User: What is the target, and where does the binder sit?

Expert: It is an SH3 domain-containing protein from Thermodesulfobacteriota, possibly just one domain of it. The site spans strands and loops, with nonpolar and aromatic side chains bordered by glutamates.

User: Here is the target: MNKTAPFKILRTCLLATPLIFSLAGSVNAKSIGKDQVNIREQPNTNSPVLFIAPLGYPIKIVKESNGWVYFKDWQNNNGWVHKPLISNIDTAVIIVEKANIRSTSNTSGSVVANAEFGEIYTIQARAKNWVKLGYYESGATVGWIRTDLIFGH
And the starting minibinder: MKKRKKVVEIKVGGYTVIGFAEYIDGKIYLRDYFDKDHPDIPLPRFYQEAAKRKLKRVFKEAFEEEE

Structure prediction before any mutation:
Amino acid sequence: MNKTAPFKILRTCLLATPLIFSLAGSVNAKSIGKDQVNIREQPNTNSPVLFIAPLGYPIKIVKESNGWVYFKDWQNNNGWVHKPLISNIDTAVIIVEKANIRSTSNTSGSVVANAEFGEIYTIQARAKNWVKLGYYESGATVGWIRTDLIFGH
Amino acid sequence: MKKRKKVVEIKVGGYTVIGFAEYIDGKIYLRDYFDKDHPDIPLPRFYQEAAKRKLKRVFKEAFEEEE
């Protein structure tokens, strides 16, 4: 009456936790929700401005203090920003000199627009190795781009 | 020798950037660039590279068009 032989491979099920790491990154993706936003050395309005962030600048929140958020970006720039200036909208930044934006999520789709290095777009949808881009303020769709041409997805 | 100077205004992502270059003996020297709206605040590192790349292209065209 010993059907309880432990299945030692069950320890491999505990290794499924590595997926949590990638999910945490996706769940907490944020962007700067206003144009011309001060990024500061300390969490107060008297602190020096380190740089000015444009609308849609992608950030990774690290911690919060007294209505301020400390973040890092994809290039190891960091600083404090006033929390109401942050948006839940996911954005992408173009990381190649020139990128084709296509009508469909594959290379058979016609080129409907081009994007330059450093441009920021909203992420409206994802399909395997493709992202659908939009304009931040209008919400209008621009088209599909390969994920290897952007950062922030 | 002959020196020519140009100032240009360009868009780089969400920034408006002013660039300054000199043309000396057939070569273009990018002397300075800054955020027009906040000249004393440096661009973040990624956008410093983006600005330099775009400014080099723009100045090459600008000096060539003067003939």
């Amino acid at each position: 009456m010993n059907k309880t032989a432990p299945f030692k491979i069950l320890r491999t099920c505990l290794l499924a936790t590595p997926l949590i790491f990638s999910l945490a990154g996706s769940v907490n993706a944020k962007s700067i929700g206003k144009d011309q936003v001060n990024i500061r050395e300390q969490p107060n309005t008297n602190s020096p401005v380190l740089f000015i962030a444009p609308l849609g600048y992608p950030i990774k929140i690290v911690k919060e203090s007294n209505g301020w958020v400390y973040f890092k970006d994809w290039q190891n720039n960091n600083g404090w920003v006033h929390k109401p200036l942050i948006s839940n909208i996911d954005t992408a930044v173009i990381i190649v000199e020139k990128a084709n934006i296509r009508s469909t999520s594959n290379t058979s789709g016609s080129v409907v627009a081009n994007a330059e290095f450093g441009e920021i777009y909203t992420i409206q949808a994802r399909a395997k190795n493709w992202v659908k881009l939009g304009y931040y303020e209008s919400g209008a769709t621009v088209g599909w781009i390969r994920t290897d041409l952007i950062f922030g997805h | 020798m002959k020196k020519r100077k140009k100032v240009v205004e360009i868009k780089v992502g969400g920034y408006t950037v002013i660039g300054f270059a000199e043309y000396i003996d057939g070569k273009i020297y990018l002397r300075d660039y800054f955020d027009k709206d906040h000249p004393d605040i440096p661009l973040p590192r990624f956008y410093q590279e983006a600005a330099k790349r775009k400014l080099k292209r723009v100045f090459k065209e600008a000096f060539e068009e003067e003939e």

Expert: All structures and binding outcomes here are computed, not measured. Each mutant is compared with the parent, the best design so far.

User: The binder's loop residue Asp37 grazes target Gln36. Say we engineer in D37A. Gain, loss, or no real change in predicted binding?

Expert: No real change, so the parent stays. Alanine also grazes Gln36, and the carboxylate seems dispensable.

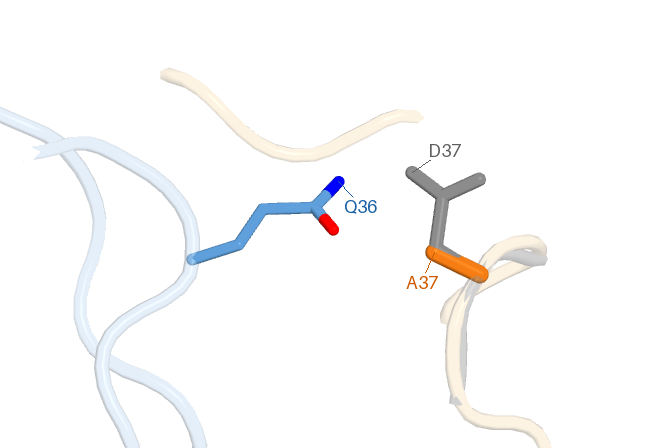
D37A near Gln36, with the old side chain gray, the new one orange and target residues blue. In every panel, a dashed line is a polar contact in that particular model; only those that persist from model to model count as bonds in the text.

User: Phe46, in the binder's first helix, rests against target Trp74, Gln75, Val93, Ile95, Phe117 and Gly118. What is your best estimate for F46W?

Expert: It weakens binding, by this estimate. Tryptophan keeps all those partners except Gly118. Its larger ring may fit this mostly nonpolar patch less neatly.

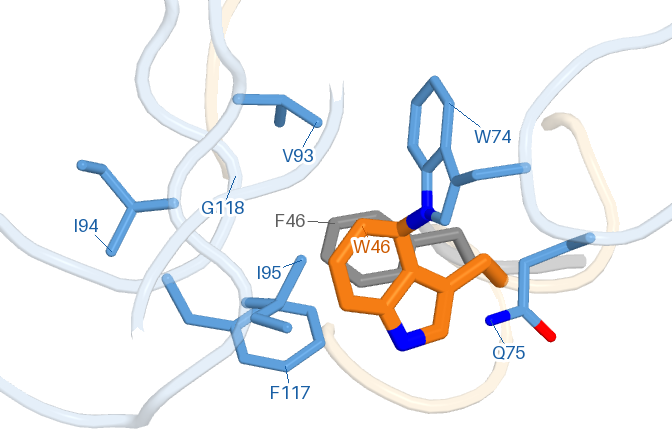
F46W among target Trp74, Val93, Ile95 and Phe117.

User: Binder Tyr15, on the second strand, hydrogen-bonds to the target's Ile52 backbone and touches Pro54. In the helix, Arg45 skims target Gln75 and Asn77, while Tyr47 contacts Tyr57, Trp74 and Gly118, hydrogen-bonding to the glycine's backbone. Weaker or stronger with Y15L/R45E/Y47K?

Expert: Much weaker, in the prediction, with no reliable pose. Losing two aromatic rings and their hydrogen bonds could explain it, but the replacements cannot be judged separately.

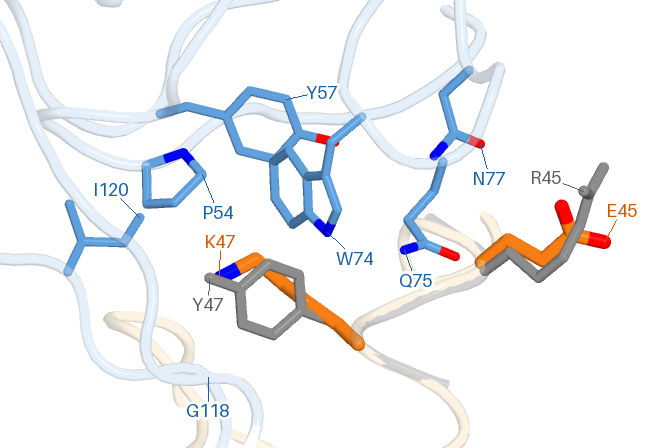
R45E and Y47K overlaid on the parent's pose, near target Tyr57, Trp74 and Asn77.

User: Explain what Y15M alone does, replacing that tyrosine beside target Ile52 and Pro54.

Expert: It is predicted to impair binding severely, leaving the pose uncertain. Methionine cannot make the hydroxyl's hydrogen bond, which this parent may depend on.

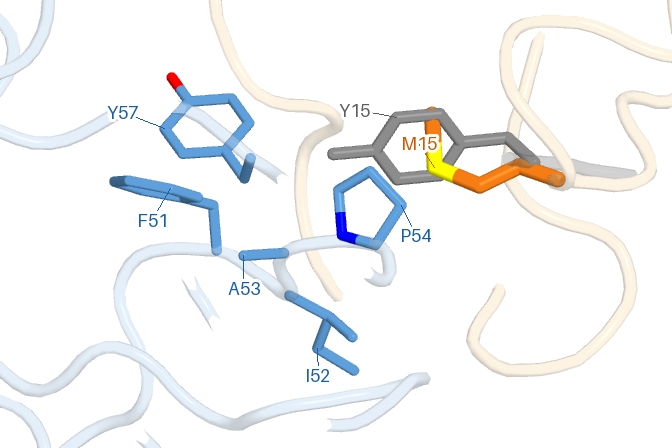
Y15M near target Ile52 and Pro54.

User: Back to binder Phe46, against target Trp74, Val93 and Phe117. Does F46I make a weaker binder?

Expert: Yes, a weaker one is predicted, and no dependable pose emerges. A shorter, branched side chain probably covers the patch less well.

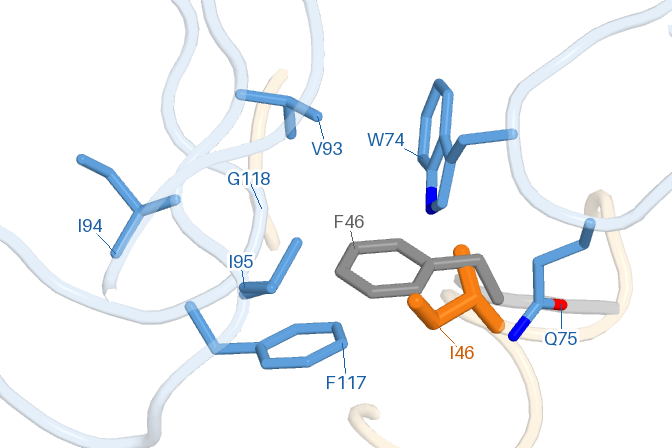
F46I beside target Trp74, Val93 and Phe117.

User: The binder's helical Lys54 forms a salt bridge with target Glu116. With K54R, gain, loss, or no real change?

Expert: A predicted loss. Arginine keeps the bridge and adds a hydrogen bond to the target's Phe117 backbone, while binder Tyr15 and Pro44 also gain contacts. These contacts don't explain the decline.

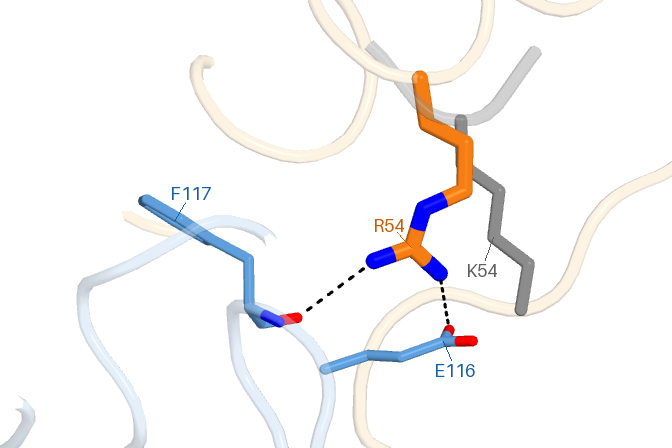
K54R with target Glu116 and Phe117.

User: The binder's loop residue Gly14 only brushes target Asp35, Gln36 and Pro54. Would you estimate that G14P strengthens, weakens or preserves binding?

Expert: Strengthens, by this estimate, and G14P becomes the parent. The proline settles against target Pro54, and binder Pro44 reaches target Tyr57. Proline adds nonpolar surface and may also stiffen the loop in a useful shape.

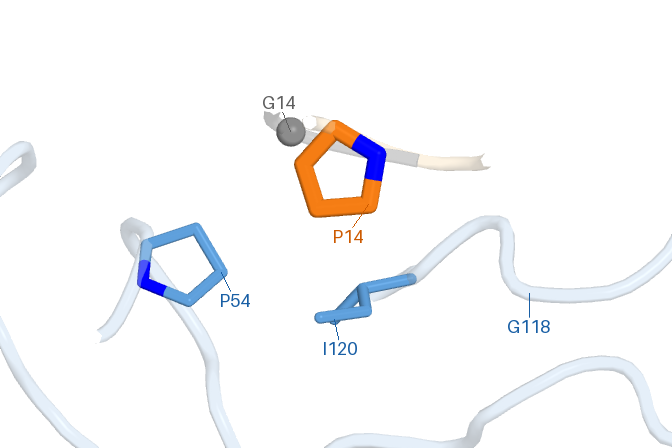
G14P near target Pro54, Gly118 and Ile120.

User: Binder Tyr47 now touches target Trp74 and Gly118, still bonding to the latter's backbone. Weaker or stronger with Y47W?

Expert: Weaker, as modelled. Tryptophan retains those interactions and adds target Tyr57 and Ile120, while binder Phe46 gains a backbone hydrogen bond with target Gln75. The reason is unclear, but extra contacts need not mean a better fit.

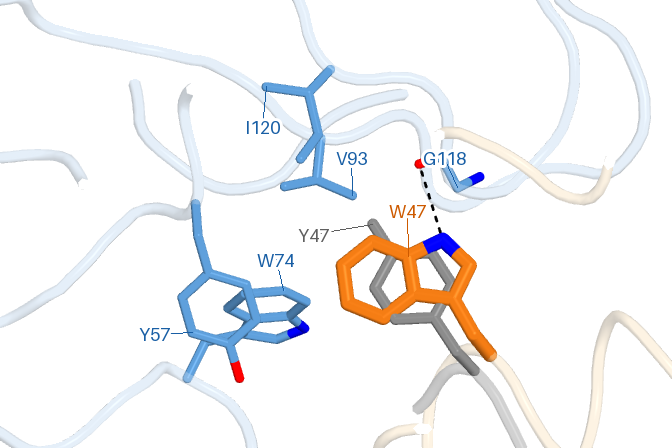
Y47W among target Tyr57, Trp74, Gly118 and Ile120.

User: The binder's loop His38 hydrogen-bonds to target Gln36 and touches Ile52, its Phe46 covers the nonpolar patch, and its helical Arg57 scarcely reaches target Glu97. Explain what H38A/F46K/R57L does.

Expert: It sharply impairs predicted binding, with no trustworthy pose. Putting lysine's charge on a nonpolar patch is a plausible cause, though the other replacements may contribute.

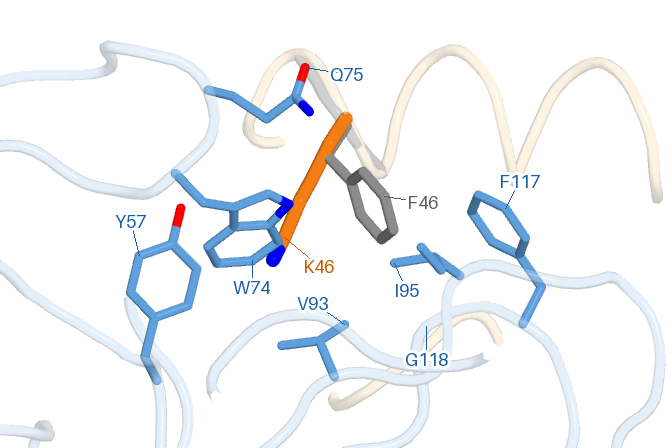
F46K overlaid on the parent's pose, near target Trp74, Val93 and Phe117.

User: The binder's loop residue Pro44 lies against target Phe51 and Tyr57. I wonder whether P44A weakens binding.

Expert: Yes, according to the prediction. Alanine touches both rings, but binder Tyr47 loses target Trp74. The smaller side chain may fill this space too sparsely.

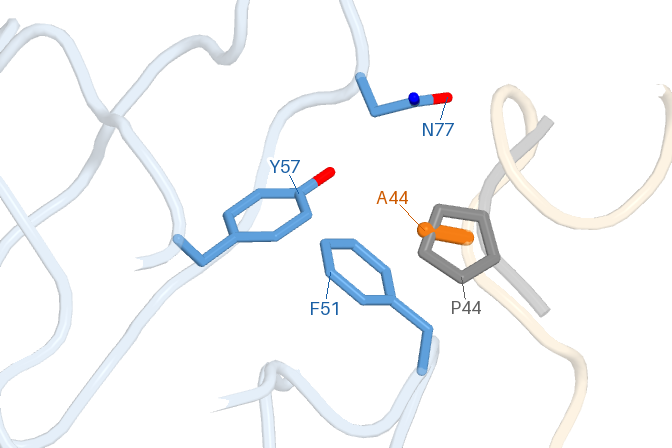
P44A beside target Phe51 and Tyr57.

User: Binder Pro14 meets target Pro54, Ile41 in a binder loop leans on target Val49, Phe51 and Ile52, and binder Lys54 pairs with target Glu116. Say we introduce P14K/I41T/K54N. Gain or loss?

Expert: A large predicted loss, without a credible pose. Two nonpolar side chains turn polar and a positive partner for Glu116 disappears; their individual costs are unknown.

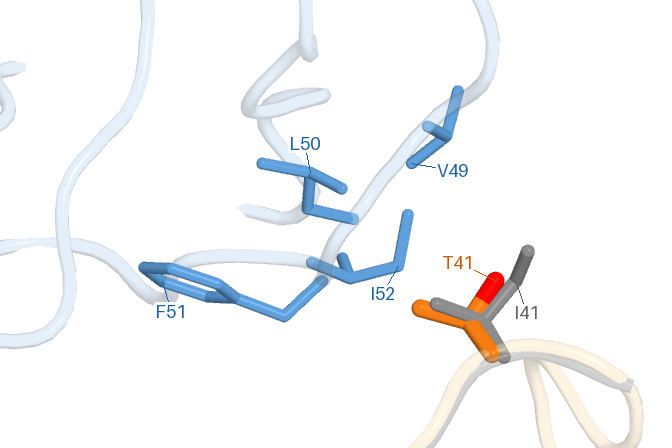
I41T overlaid on the parent's pose, near target Val49, Phe51 and Ile52.

User: Binder Tyr15 still bonds to the target's Ile52 backbone and touches Pro54. Your estimate for Y15F?

Expert: It weakens binding, by this estimate. The ring stays on Pro54 but loses the hydrogen bond, suggesting the hydroxyl helps this parent. Elsewhere, binder Phe46 gains target Phe151, binder Phe46 and Tyr47 both lose target Trp74, and the Glu116 salt bridge breaks.

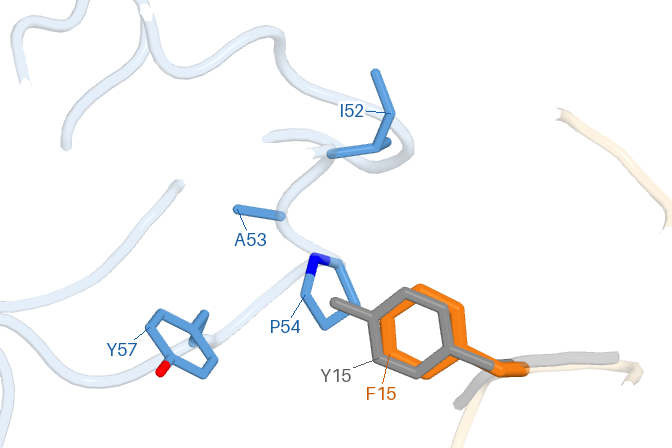
Y15F near target Ile52 and Pro54.

User: Val8, on the binder's first strand, has no lasting target contact. Weaker or stronger with V8I?

Expert: Neither, in the model, so the parent stays. Isoleucine also sits away from the target, which probably explains the tolerance, although binder Arg53 slips off target Phe117.

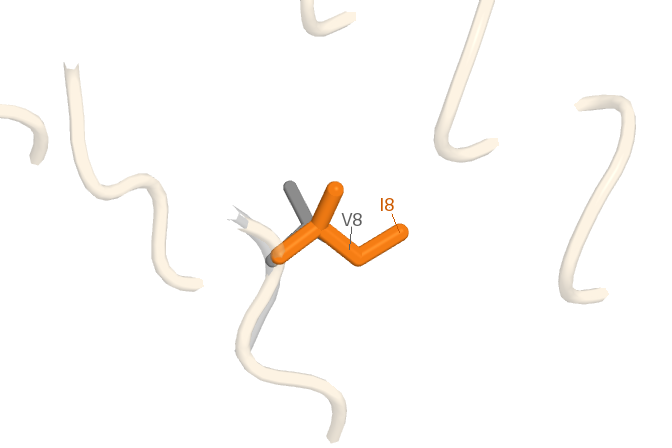
V8I, with no target residue close enough to draw.

User: The binder's loop residue Pro42 just skims target Leu50 and Phe51. Explain what P42S does.

Expert: It greatly impairs predicted binding. Serine skims the same residues and binder Arg45 gains a backbone hydrogen bond with target Asn77, but binder Arg53 loses target Glu97 and Phe117. Proline may hold the loop in a shape that positions the helix.

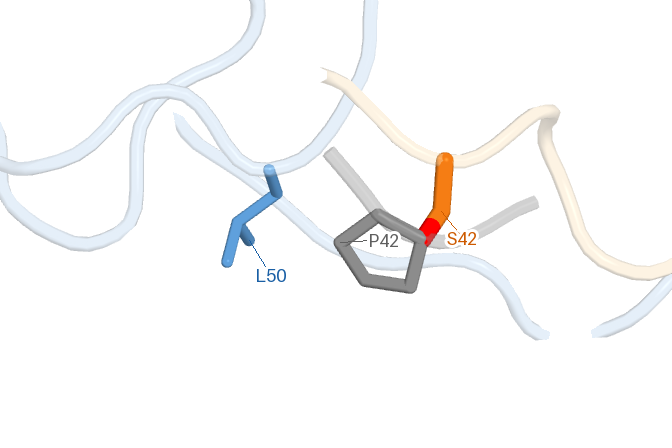
P42S near target Leu50.

User: Binder Phe46 retains its starting partners in this parent. Does F46I make it a weaker binder?

Expert: Yes, weaker is again the prediction. Isoleucine keeps target Trp74, Gln75 and Phe117 but misses Val93, Ile95 and Gly118, supporting the idea that it lacks reach. Binder Arg53 also loses target Phe117.

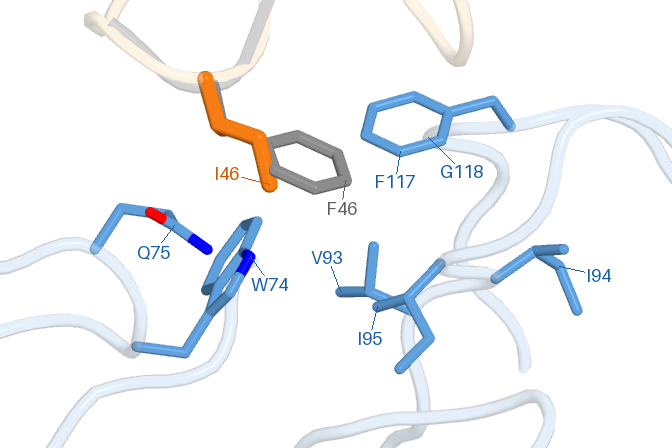
F46I among target Trp74, Gln75, Val93, Ile95 and Phe117.

User: Say we apply P44F to the binder proline lying on target Phe51 and Tyr57. Gain, loss, or no real change?

Expert: A predicted gain, and the parent now carries G14P/P44F. Phenylalanine keeps both partners and adds target Ile39, Ala53 and Pro54, apparently filling nonpolar space that proline and alanine leave open. Binder Pro42 and Arg45 settle onto target Phe51, and Arg45 hydrogen-bonds to target Asn77. In exchange, binder Phe46 and Tyr47 lose target Trp74, and Phe46 also loses Gly118.

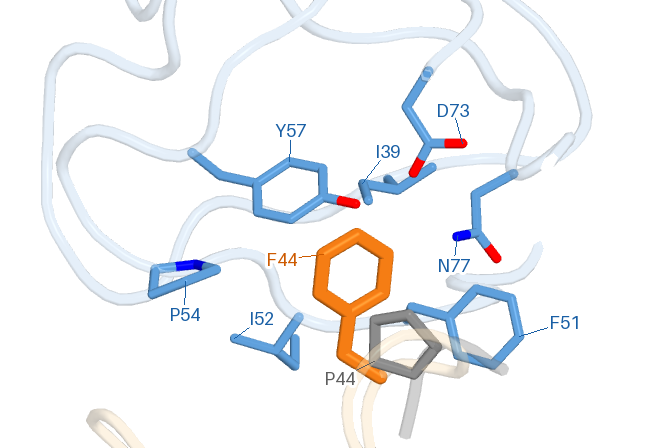
P44F among target Ile39, Phe51, Pro54 and Tyr57.

User: Binder Tyr15 keeps its hold on target Ile52 and Pro54, binder His38 touches target Gln36 and Ile52, and binder Arg45 has those new contacts. Your estimate for Y15M/H38N/R45K?

Expert: It strengthens binding, by this estimate, and all three join the parent. Met15 touches target Pro54 without the Ile52 bond. Asn38 hydrogen-bonds to target Gln36 and contacts Ile52. Lys45 rests on target Phe51 and Asn77 without arginine's hydrogen bond. Binder Pro14 gains target Ile120, and binder Phe46 trades target Gln75 for Trp74. No single replacement can be credited. Since Y15M alone is so costly in the starting design, the surrounding changes may make tyrosine dispensable.

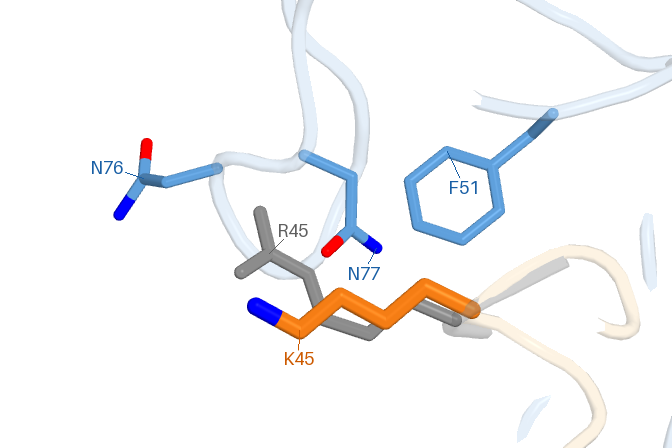
R45K beside target Phe51 and Asn77.

User: The binder's loop Gly13 grazes target Phe117, Gly118 and Glu119, its Phe44 sits between target Phe51 and Tyr57, and its helical Arg53 pairs with target Glu97. Weaker or stronger with G13N/F44K/R53H?

Expert: Far weaker, as computed, with no convincing pose. Lysine brings charge into a nonpolar space, histidine is a poorer salt-bridge partner, and asparagine may crowd the loop. Any of these could contribute.

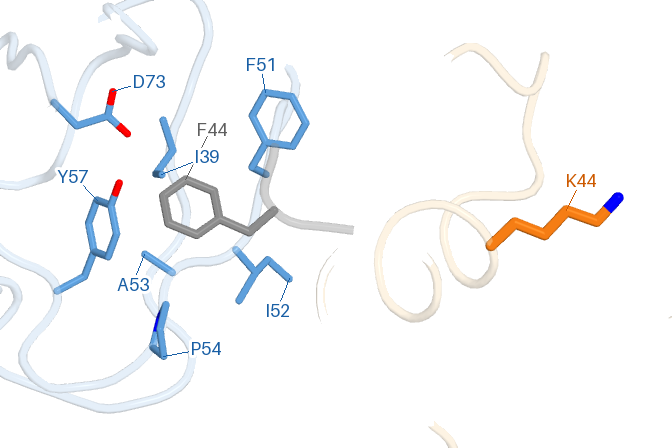
F44K overlaid on the parent's pose, near target Ile39, Phe51 and Tyr57.

User: Which design is best overall?

Expert: The one carrying G14P/Y15M/H38N/P44F/R45K, predicted to bind far better than the start, with a confidently modelled interface.

Its sequence is: MKKRKKVVEIKVGPMTVIGFAEYIDGKIYLRDYFDKDNPDIPLFKFYQEAAKRKLKRVFKEAFEEEE

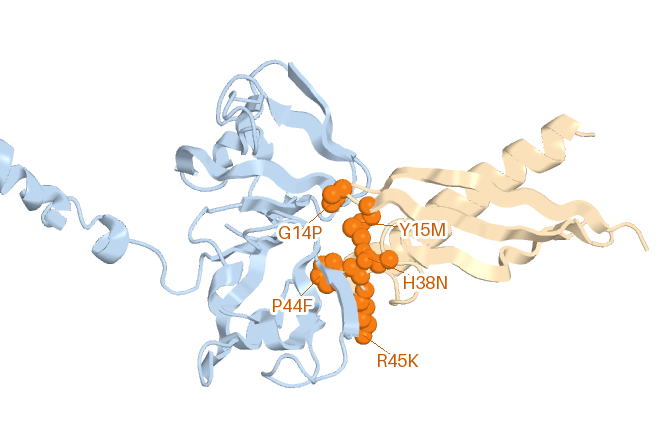
The final complex, with the target pale blue, the binder pale orange and side chains that differ from the start as orange spheres.

User: So what does this target want from a binder?

Expert: The predictions favor two phenylalanines: binder Phe44 against target Ile39, Phe51, Ala53, Pro54 and Tyr57, and binder Phe46 against target Trp74, Val93, Ile95 and Phe117. They also favor binder prolines at 14, beside target Pro54, and at 42, probably for loop shape.

Around these, the best design keeps nonpolar Ile41 on target Val49, Phe51 and Ile52, and Ala50 on target Phe117. Its polar links join binder Tyr47 to the target's Gly118 backbone, Asn38 to target Gln36, and Arg53 to target Glu97, though only position 47 has a mutant of its own. Binder position 15 depends on context: tyrosine is preferred in earlier parents, while methionine works alongside the later replacements.

The predictions argue against shrinking binder position 44, isoleucine at 46, tryptophan at 46 or 47, serine at 42 and arginine at 54. Lysine at 44 or 46 also looks unsuitable, although that evidence comes only from combined replacements.